# A nanobody against a TrmB-domain protein from Halalkalicoccus

The target was a Halalkalicoccus protein containing the N-terminal domain of the transcription regulator TrmB.

Target sequence, possibly a single domain: MNSQQPIANQSEATVEPVPPSLDSSTSKLVYVYLSSSESATIDELHAALDVEKLTLYPILNTLMTANLVTQSEGRYSCQNHSICEMGS

Starting nanobody, numbered sequentially along the chain: QVQLQESGGGLVQPGGSLRLSCAASGSNISDYIVGWYRQVPGKERELVATIEPNGDTAFADSARGRFTISRGNAKNTVYLQMNNLKPEDTAVYYCWSQDERKSGSQTWGQGTQVTVSS

Predicted structure:
């Protein structure tokens, strides 16, 4: 299980922009968007990515099960650790 | 804590209709997103329909135009109306819900079998 990139204060870690464990291009797109936007609702993801909600919900559930994404009050966000800090 | 119980499955001929019910207990599901997944043996579950607390619905391409989803809030129940059923709709159908407010918890029902066969 590989987690994705980087690095605010990690001097040793080399991290990838998207975790290698993500299998589909749509899943990677959703994850990258959440990494750069801090959080989004399902409607915001649908509008921003032009991905149907029926595709988004299973992707988000998979990402949450893998501890890459969390959800609170209708908003999805990248799990707060080094792989979520793209260029931070 | 919400619990979900599906009903309404069965054997039906191609072109027929069924209405599945997802009855909830423990919490009022009008504040939850509710969806229906289906699973063919040996395959992953497929999300086919959702209804949000505001009443917005969405459907998989395979279900669009044939299925509708609705809430019976007085009965704390969500319904999936399936029309013009095809053999490829044969699966176990699971009700699923997610609390969108503060917790994000998910709940699954036990499933109900739908078989479309002549």
């Amino acid at each position: 299980m590989n987690s994705q990139q980087p690095i605010a204060n990690q001097s040793e870690a080399t991290v990838e922009p998207v975790p290698p464990s993500l299998d589909s291009s749509t899943s990677k797109l959703v994850y990258v968007y959440l990494s750069s936007s801090e959080s989004a609702t399902i409607d915001e993801l649908h509008a921003a990515l032009d991905v149907e909600k029926l595709t988004l919900y299973p992707i988000l559930n998979t990402l949450m099960t893998a501890n890459l994404v969390t959800q609170s009050e209708g908003r999805y966000s990248c799990q707060n650790h080094s792989i979520c800090e793209m260029g931070s | 804590q919400v619990q979900l119980q599906e009903s309404g499955g069965g054997l039906v001929q191609p072109g027929g209709s069924l209405r599945l019910s997802c009855a909830a207990s423990g919490s009022n599901i009008s504040d939850y997103i509710v969806g229906w997944y289906r699973q063919v043996p040996g395959k992953e579950r497929e999300l086919v329909a959702t209804i949000e607390p505001n009443g917005d619905t969405a459907f998989a391409d395979s279900a669009r135009g044939r299925f509708t989803i609705s809430r019976g809030n007085a009965k704390n129940t969500v319904y999936l109306q399936m029309n013009n059923l095809k053999p490829e709709d044969t699966a176990v159908y699971y009700c699923w819900s997610q609390d969108e407010r503060k917790s994000g918890s998910q709940t699954w029902g036990q499933g109900t079998q739908v078989t479309v066969s002549s």

All structures here came from modelling, and every effect on binding is a prediction rather than a measurement.

## CDR2 and the target's K53

E52V+F59L ranked far worse than the starting nanobody. The binder's E52, in CDR2, had formed a salt bridge with target K53 and a hydrogen bond to target Y57, while F59 only grazed target L54. The variant could not be placed reliably. Valine can make neither polar contact, a plausible cause, although F59L may have contributed.

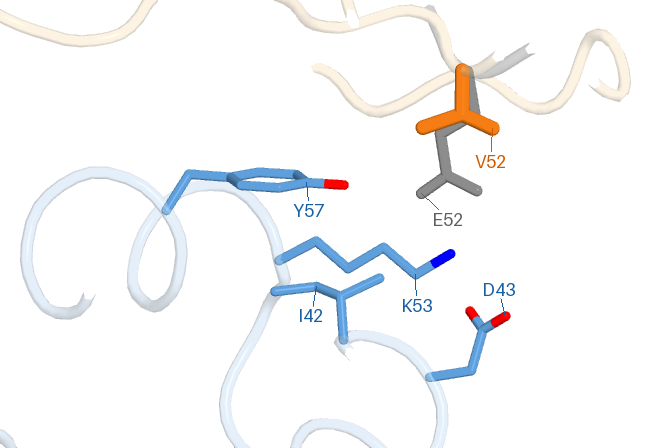
E52V overlaid on the earlier pose near target D43, K53 and Y57, with the old side chain gray, the new one orange and target residues blue. Only one of the repeated predictions is pictured each time, with dashes for its possible hydrogen bonds; some don't hold up in repeat predictions, and the text doesn't count them.

## CDR3, CDR1 and the target's Y57 and Q71

With K102Y, in CDR3, the modelled interaction got stronger, and this variant became the running best. Lysine had brushed target E73, and tyrosine instead brushed target Q71. The neighboring binder residue S103 gained a hydrogen bond to the Q71 backbone, so the benefit may have come from how the loop settled against that strand.

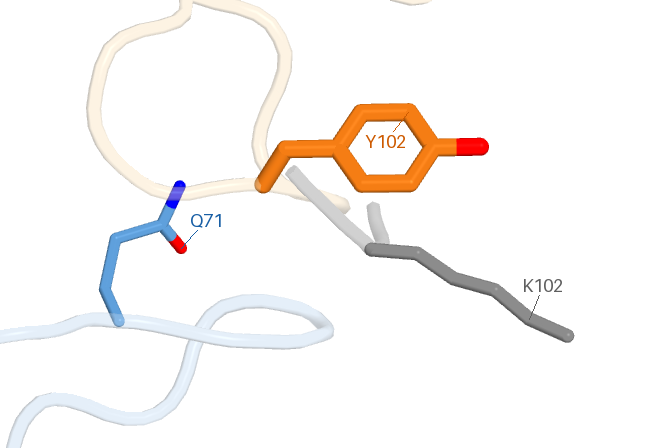
K102Y beside target Q71, with the old binder overlaid on the new pose.

I33S+Q106N was predicted to bind worse than the running best. In CDR1, I33 had rested against target Y57, which the small, polar serine hardly reached. In CDR3, Q106 had hydrogen-bonded to target N61, whereas the shorter asparagine only skimmed N61 and M64. Binder E100 also lost contacts with target Q71 and G74. Reduced cover of the Y57 ring was one possible cause.

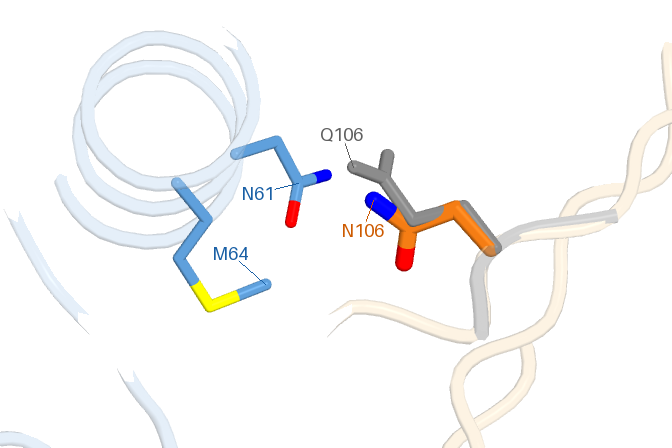
Q106N near target N61 and M64, with the old binder overlaid on the new pose.

Q98R+S103T left the ranking essentially unchanged and was not kept. Arginine preserved the hydrogen bond from binder position 98 to target Y76, added one to N61 and lay against M64. Threonine at 103 still bonded to the target's Q71 backbone but lost serine's other links to T70 and Q71. Gains and losses within CDR3 may have cancelled.

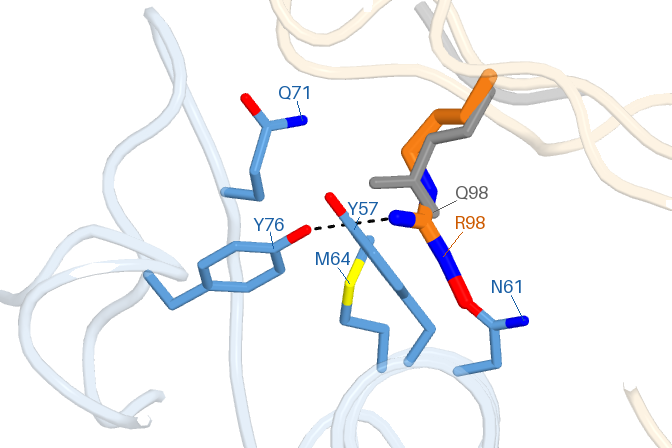
Q98R among target Y57, N61, M64, Q71 and Y76.

N28D+I33L ranked better and became the running best. Binder position 28, in CDR1, had no consistent target contact before or after, and leucine at 33 kept a hydrophobic side chain against target Y57. In CDR3, Q98 gained contact with target M64 and R101 a backbone hydrogen bond with target E73, while E100 and S103 lost some contacts. These mixed shifts did not clearly explain the improvement.

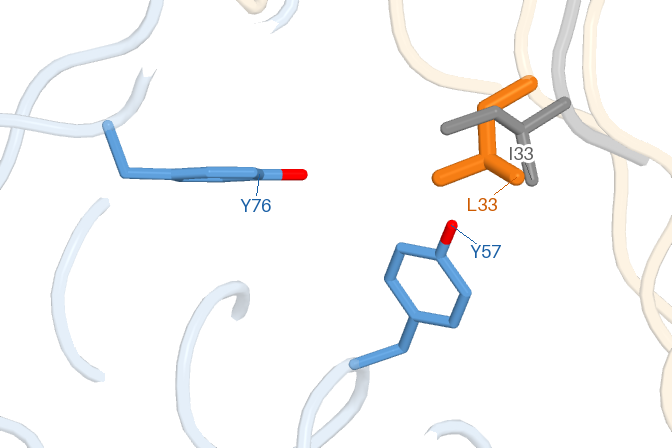
I33L with target Y57 and Y76.

## The target's K53–Y57 helix and E73 loop

A58Y+R101Y was expected to be a much weaker binder than the running best, and no dependable pose emerged. The binder's A58, in CDR2, had sat at the edge of target K53 and L54, and R101 had bonded backbone to backbone with target E73. A bulky ring might have crowded the helix or disturbed CDR3, but the two effects could not be separated.

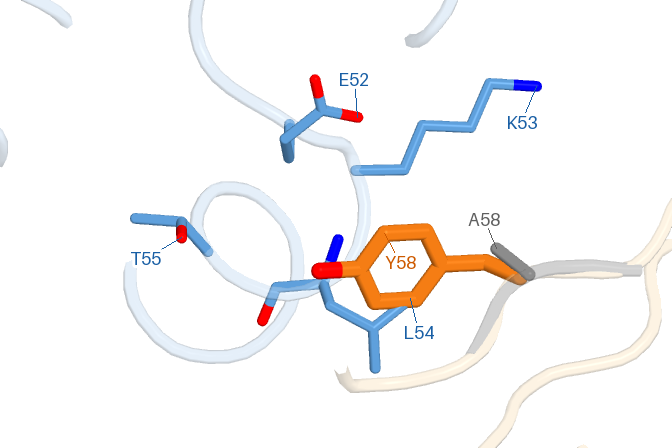
A58Y overlaid on the earlier pose beside target E52, K53, L54 and T55.

T50E, in CDR2, made the modelled interaction far weaker. The binder's threonine had lain against target Y57, and with glutamate the complex had no convincing arrangement. A carboxylate is costly to strip of water, which probably made it a poor match for the surface around target Y57 and L54.

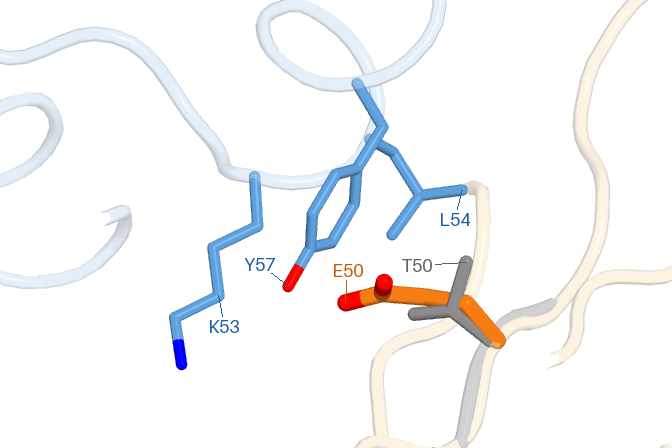
T50E overlaid on the earlier pose near target K53, L54 and Y57.

D99E+S103T was predicted to bind about as well as the running best, which stayed in place. Binder position 99 hydrogen-bonded to target Q71 through its backbone, so lengthening the acidic side chain left that bond intact. Threonine at 103, like serine in this background, touched the strand only lightly. Binder R101 added a backbone bond to target S72 without evident benefit.

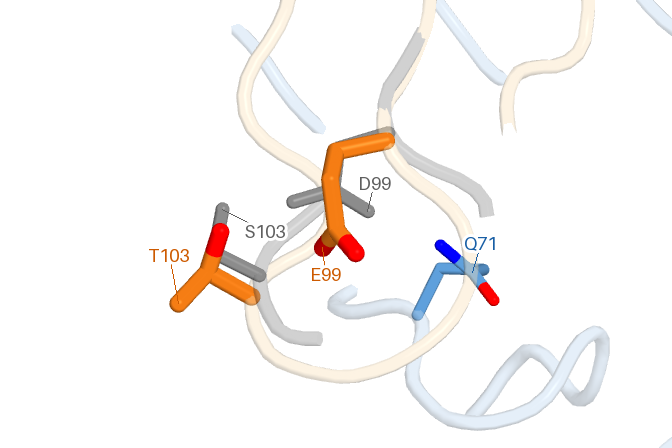
D99E and S103T beside target Q71.

For E52R+R101N, the ranking was far worse, and the binder's position became uncertain. Arginine at binder position 52 replaced the acidic partner of target K53 with a positive charge, likely turning attraction into repulsion. Asparagine at 101 could in principle have kept the backbone bond to target E73, but its own effect was unknown.

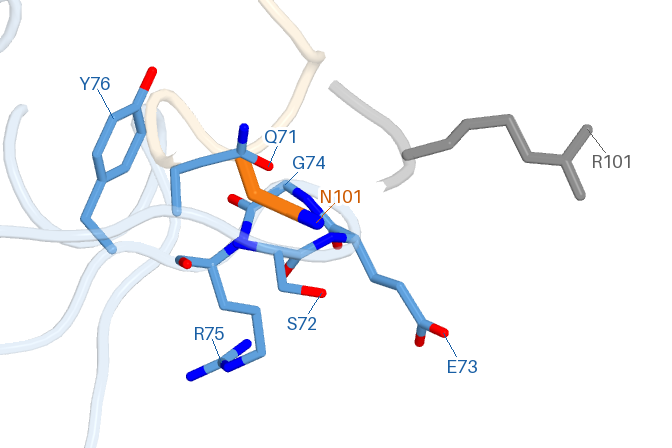
R101N overlaid on the earlier pose beside the target stretch from Q71 to Y76.

E52V+D56N was likewise predicted to bind far worse, with no trustworthy pose. Both replacements removed negative charge from CDR2 near target K53, which the binder's E52 had paired with and D56 had just touched. A similar result for valine at 52 with a different companion strengthened the suspicion that the glutamate mattered.

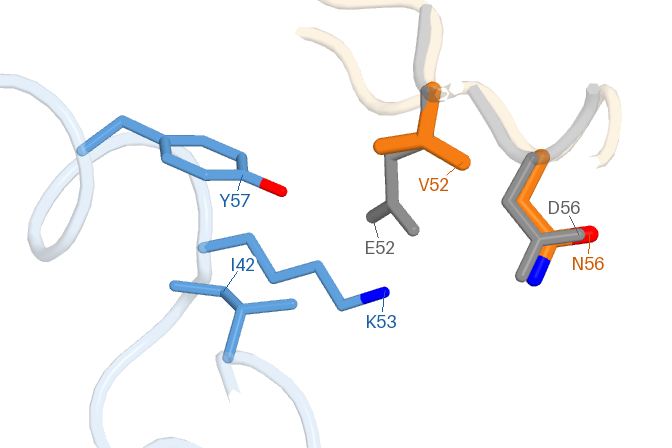
E52V and D56N overlaid on the earlier pose near target I42, K53 and Y57.

## The target's N61, M64 and nearby aromatic residues

A58P+Q106R ranked far worse than the running best. Locally the contacts looked favorable: proline pressed more closely on target K53 and L54 than alanine had, and arginine kept the hydrogen bond to target N61 while reaching M64. However, binder Q98 lost its hold on target M64 and Y76, and R101 its backbone bond to E73. That loosening of CDR3 may have outweighed the local gains.

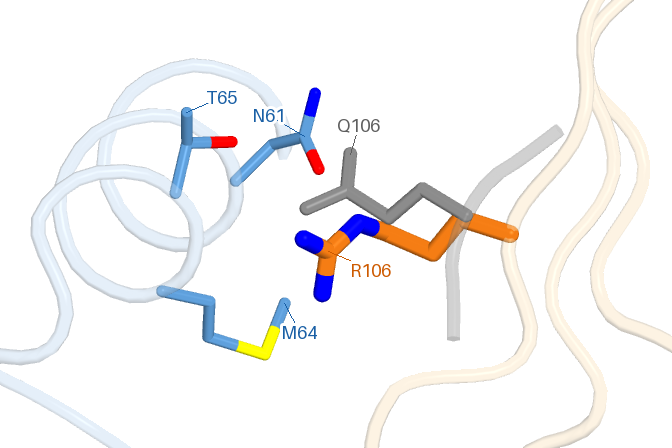
Q106R with target N61, M64 and T65.

With T50D, the modelled interaction was much weaker, and the binder could not be positioned with confidence. Aspartate is close in size to the threonine that had met target Y57, yet it fared as glutamate had. This pointed to negative charge, more than length, as the difficulty at binder position 50.

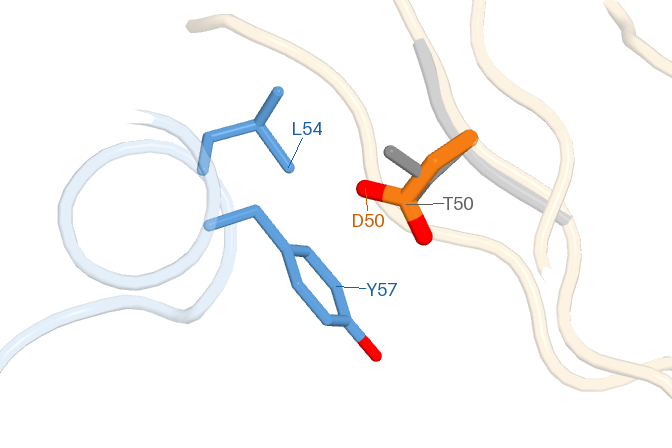
T50D overlaid on the earlier pose beside target L54 and Y57.

Q98L was expected to be a far weaker binder. Leucine maintained glutamine's contact with target M64 but could not hydrogen-bond to Y76, and binder R101 lost its backbone link to target E73. Arginine had kept the Y76 bond in a variant that held its rank, so position 98 appeared to need a side chain capable of hydrogen bonding.

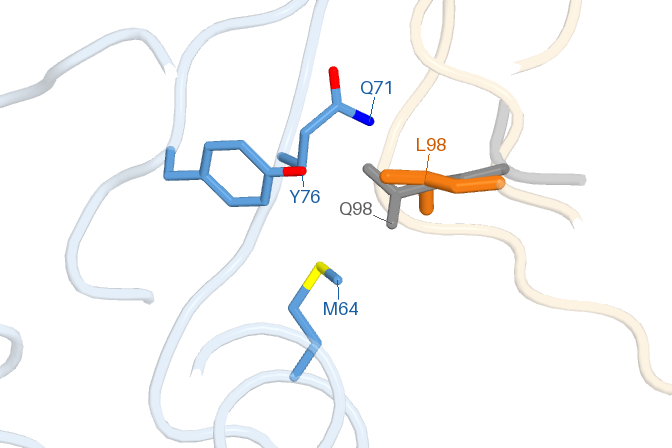
Q98L among target M64, Q71 and Y76.

E52S+W96T ranked far worse and yielded no reliable complex. Serine lacked the charge and reach that had let the binder's E52 engage target K53 and Y57. W96, in CDR3, only grazed target N61 in the running best, but removing such a large ring could also have altered the nanobody's own structure.

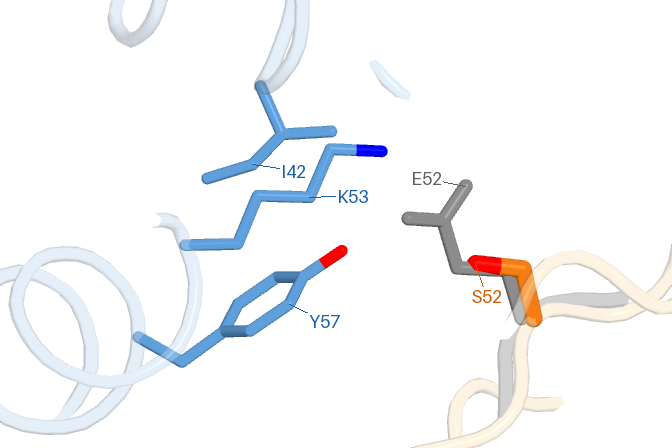
E52S overlaid on the earlier pose near target I42, K53 and Y57.

## CDR3 along the target's T70–G74 stretch

D99R+R101L was predicted to bind far worse, again without a well-defined pose. Binder D99 and R101 had used their backbones to bond with target Q71 and E73, respectively. Such bonds depend on loop shape, which reversing one charge and removing another might have changed.

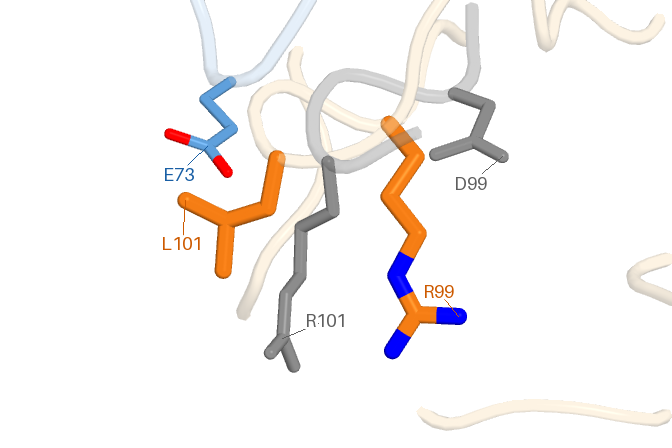
R101L and D99R with target E73.

S103L made the modelled interaction far weaker. Serine had touched target Q71 only lightly in the running best, leucine skimmed Q71 and S72, and binder A58 gained contact with target L54. These small differences did not account for so large a drop. Since threonine had been tolerated in paired replacements, a small hydroxyl-bearing residue may have suited this position.

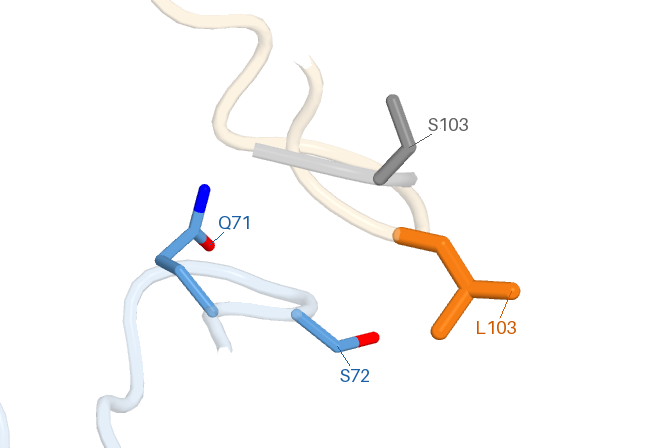
S103L beside target Q71 and S72.

## The target's L54 and the CDR3 contacts

F59I+Q106E was expected to be a stronger binder and became the running best. Isoleucine, like phenylalanine, only brushed target L54, and glutamate gave up glutamine's hydrogen bond to target N61. The gains lay elsewhere: binder T50 and A58 closed against L54, and Q98 hydrogen-bonded to target Q71, though Q98 lost its M64 contact and D99 its Q71 bond. A snugger fit of CDR2 on the helix may have been responsible.

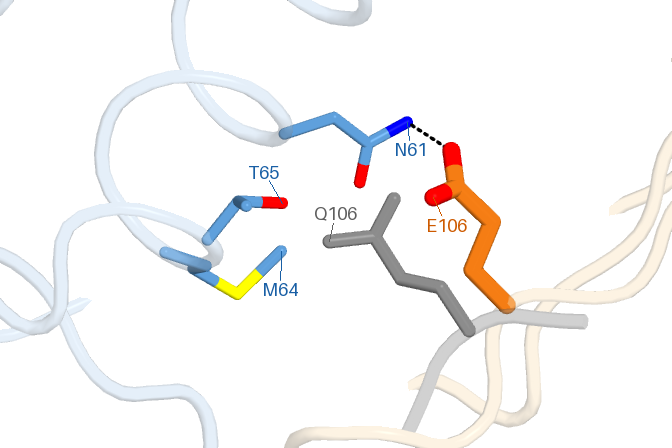
Q106E with target N61, M64 and T65.

I59F+E100Q ranked worse than the running best. Glutamine at binder position 100 kept the backbone bond with target G74 and added one with E73, but no longer lay against Q71. With phenylalanine restored, the recently gained contacts of binder T50 and A58 with L54, and of Q98 with Q71, disappeared. This suggested that isoleucine supported them, although E100Q prevented a clean comparison.

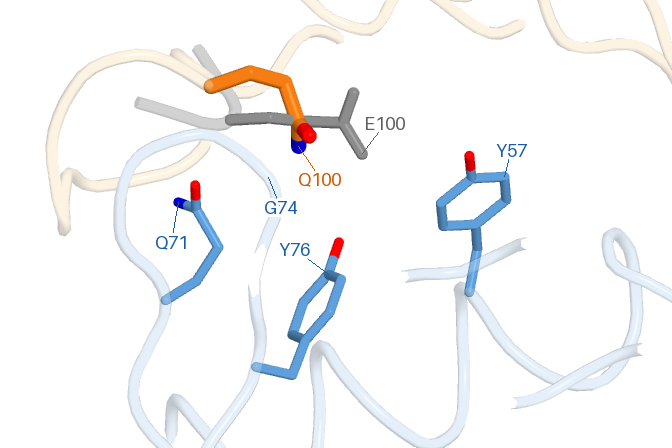
E100Q among target Y57, Q71, G74 and Y76.

R101I+S103L was predicted to bind worse. In this running best, binder S103 hydrogen-bonded to target T70 and the Q71 backbone, whereas leucine merely leaned on T70. Isoleucine at 101 made no lasting target contact, and the backbone bonds to target E73 and G74 were both lost. Hydrophobic replacements seemed to loosen CDR3 from this stretch, consistent with the earlier result for S103L alone.

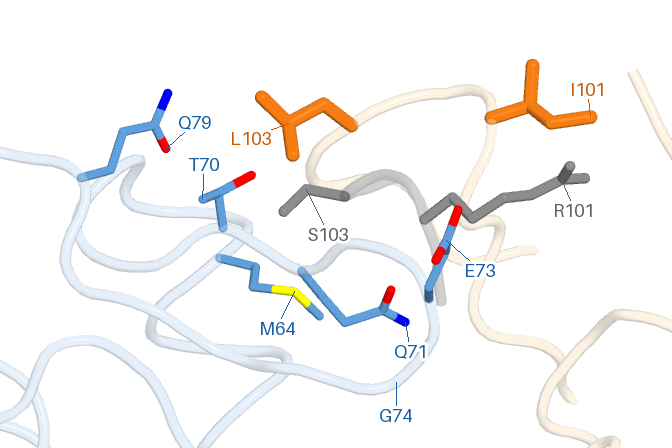
S103L and R101I with target M64, T70, Q71, E73, G74 and Q79.

## What the predictions favor

The best design overall carried N28D+I33L+F59I+K102Y+Q106E. It ranked far better than the starting nanobody, and its interface was modelled with confidence.

Final sequence: QVQLQESGGGLVQPGGSLRLSCAASGSDISDYLVGWYRQVPGKERELVATIEPNGDTAIADSARGRFTISRGNAKNTVYLQMNNLKPEDTAVYYCWSQDERYSGSETWGQGTQVTVSS

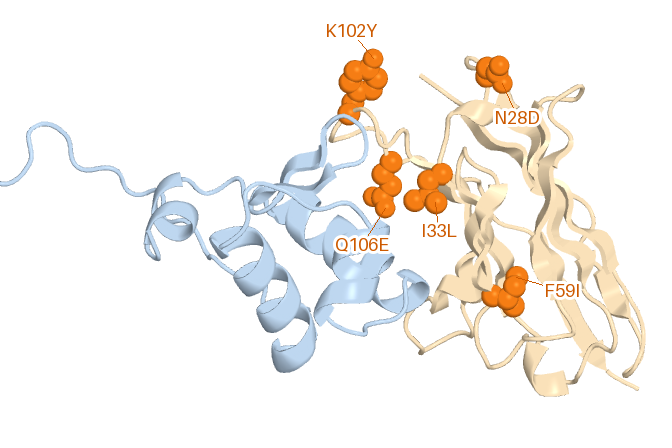
The final complex, with the target pale blue, the binder pale orange and side chains that differ from the start shown as orange spheres.

On the target's helix, the predictions favor uncharged, mostly hydrophobic cover for L54, Y57 and P58. Binder L33, T50 and A58 supplied it, along with framework Y37 and L47. Beside this patch they favor glutamate at binder position 52, pairing with target K53 and hydrogen-bonding to Y57 despite the nearby negative charge of target D43. Every variant lacking it ranked far worse, though each carried a second replacement.

Along the target's T70–Y76 segment, the predictions favor hydrogen bonds from CDR3. These came from a polar side chain at binder position 98 reaching Y76, a small hydroxyl residue at 103 beside T70 and Q71, and the backbones of E100 and R101 meeting G74 and E73. Tyrosine at 102 was the only replacement shown to help on its own. L33, I59, D28 and E106 arrived in pairs, so their individual contributions remained uncertain, but a hydrogen bond from 106 to target N61 appeared dispensable.

The clearest things to avoid, according to the predictions, are an acidic residue at binder position 50 and leucine at 98 or 103, each costly on its own. Paired replacements also argue, less firmly, against changing E52 or R101 and against tyrosine or proline at 58.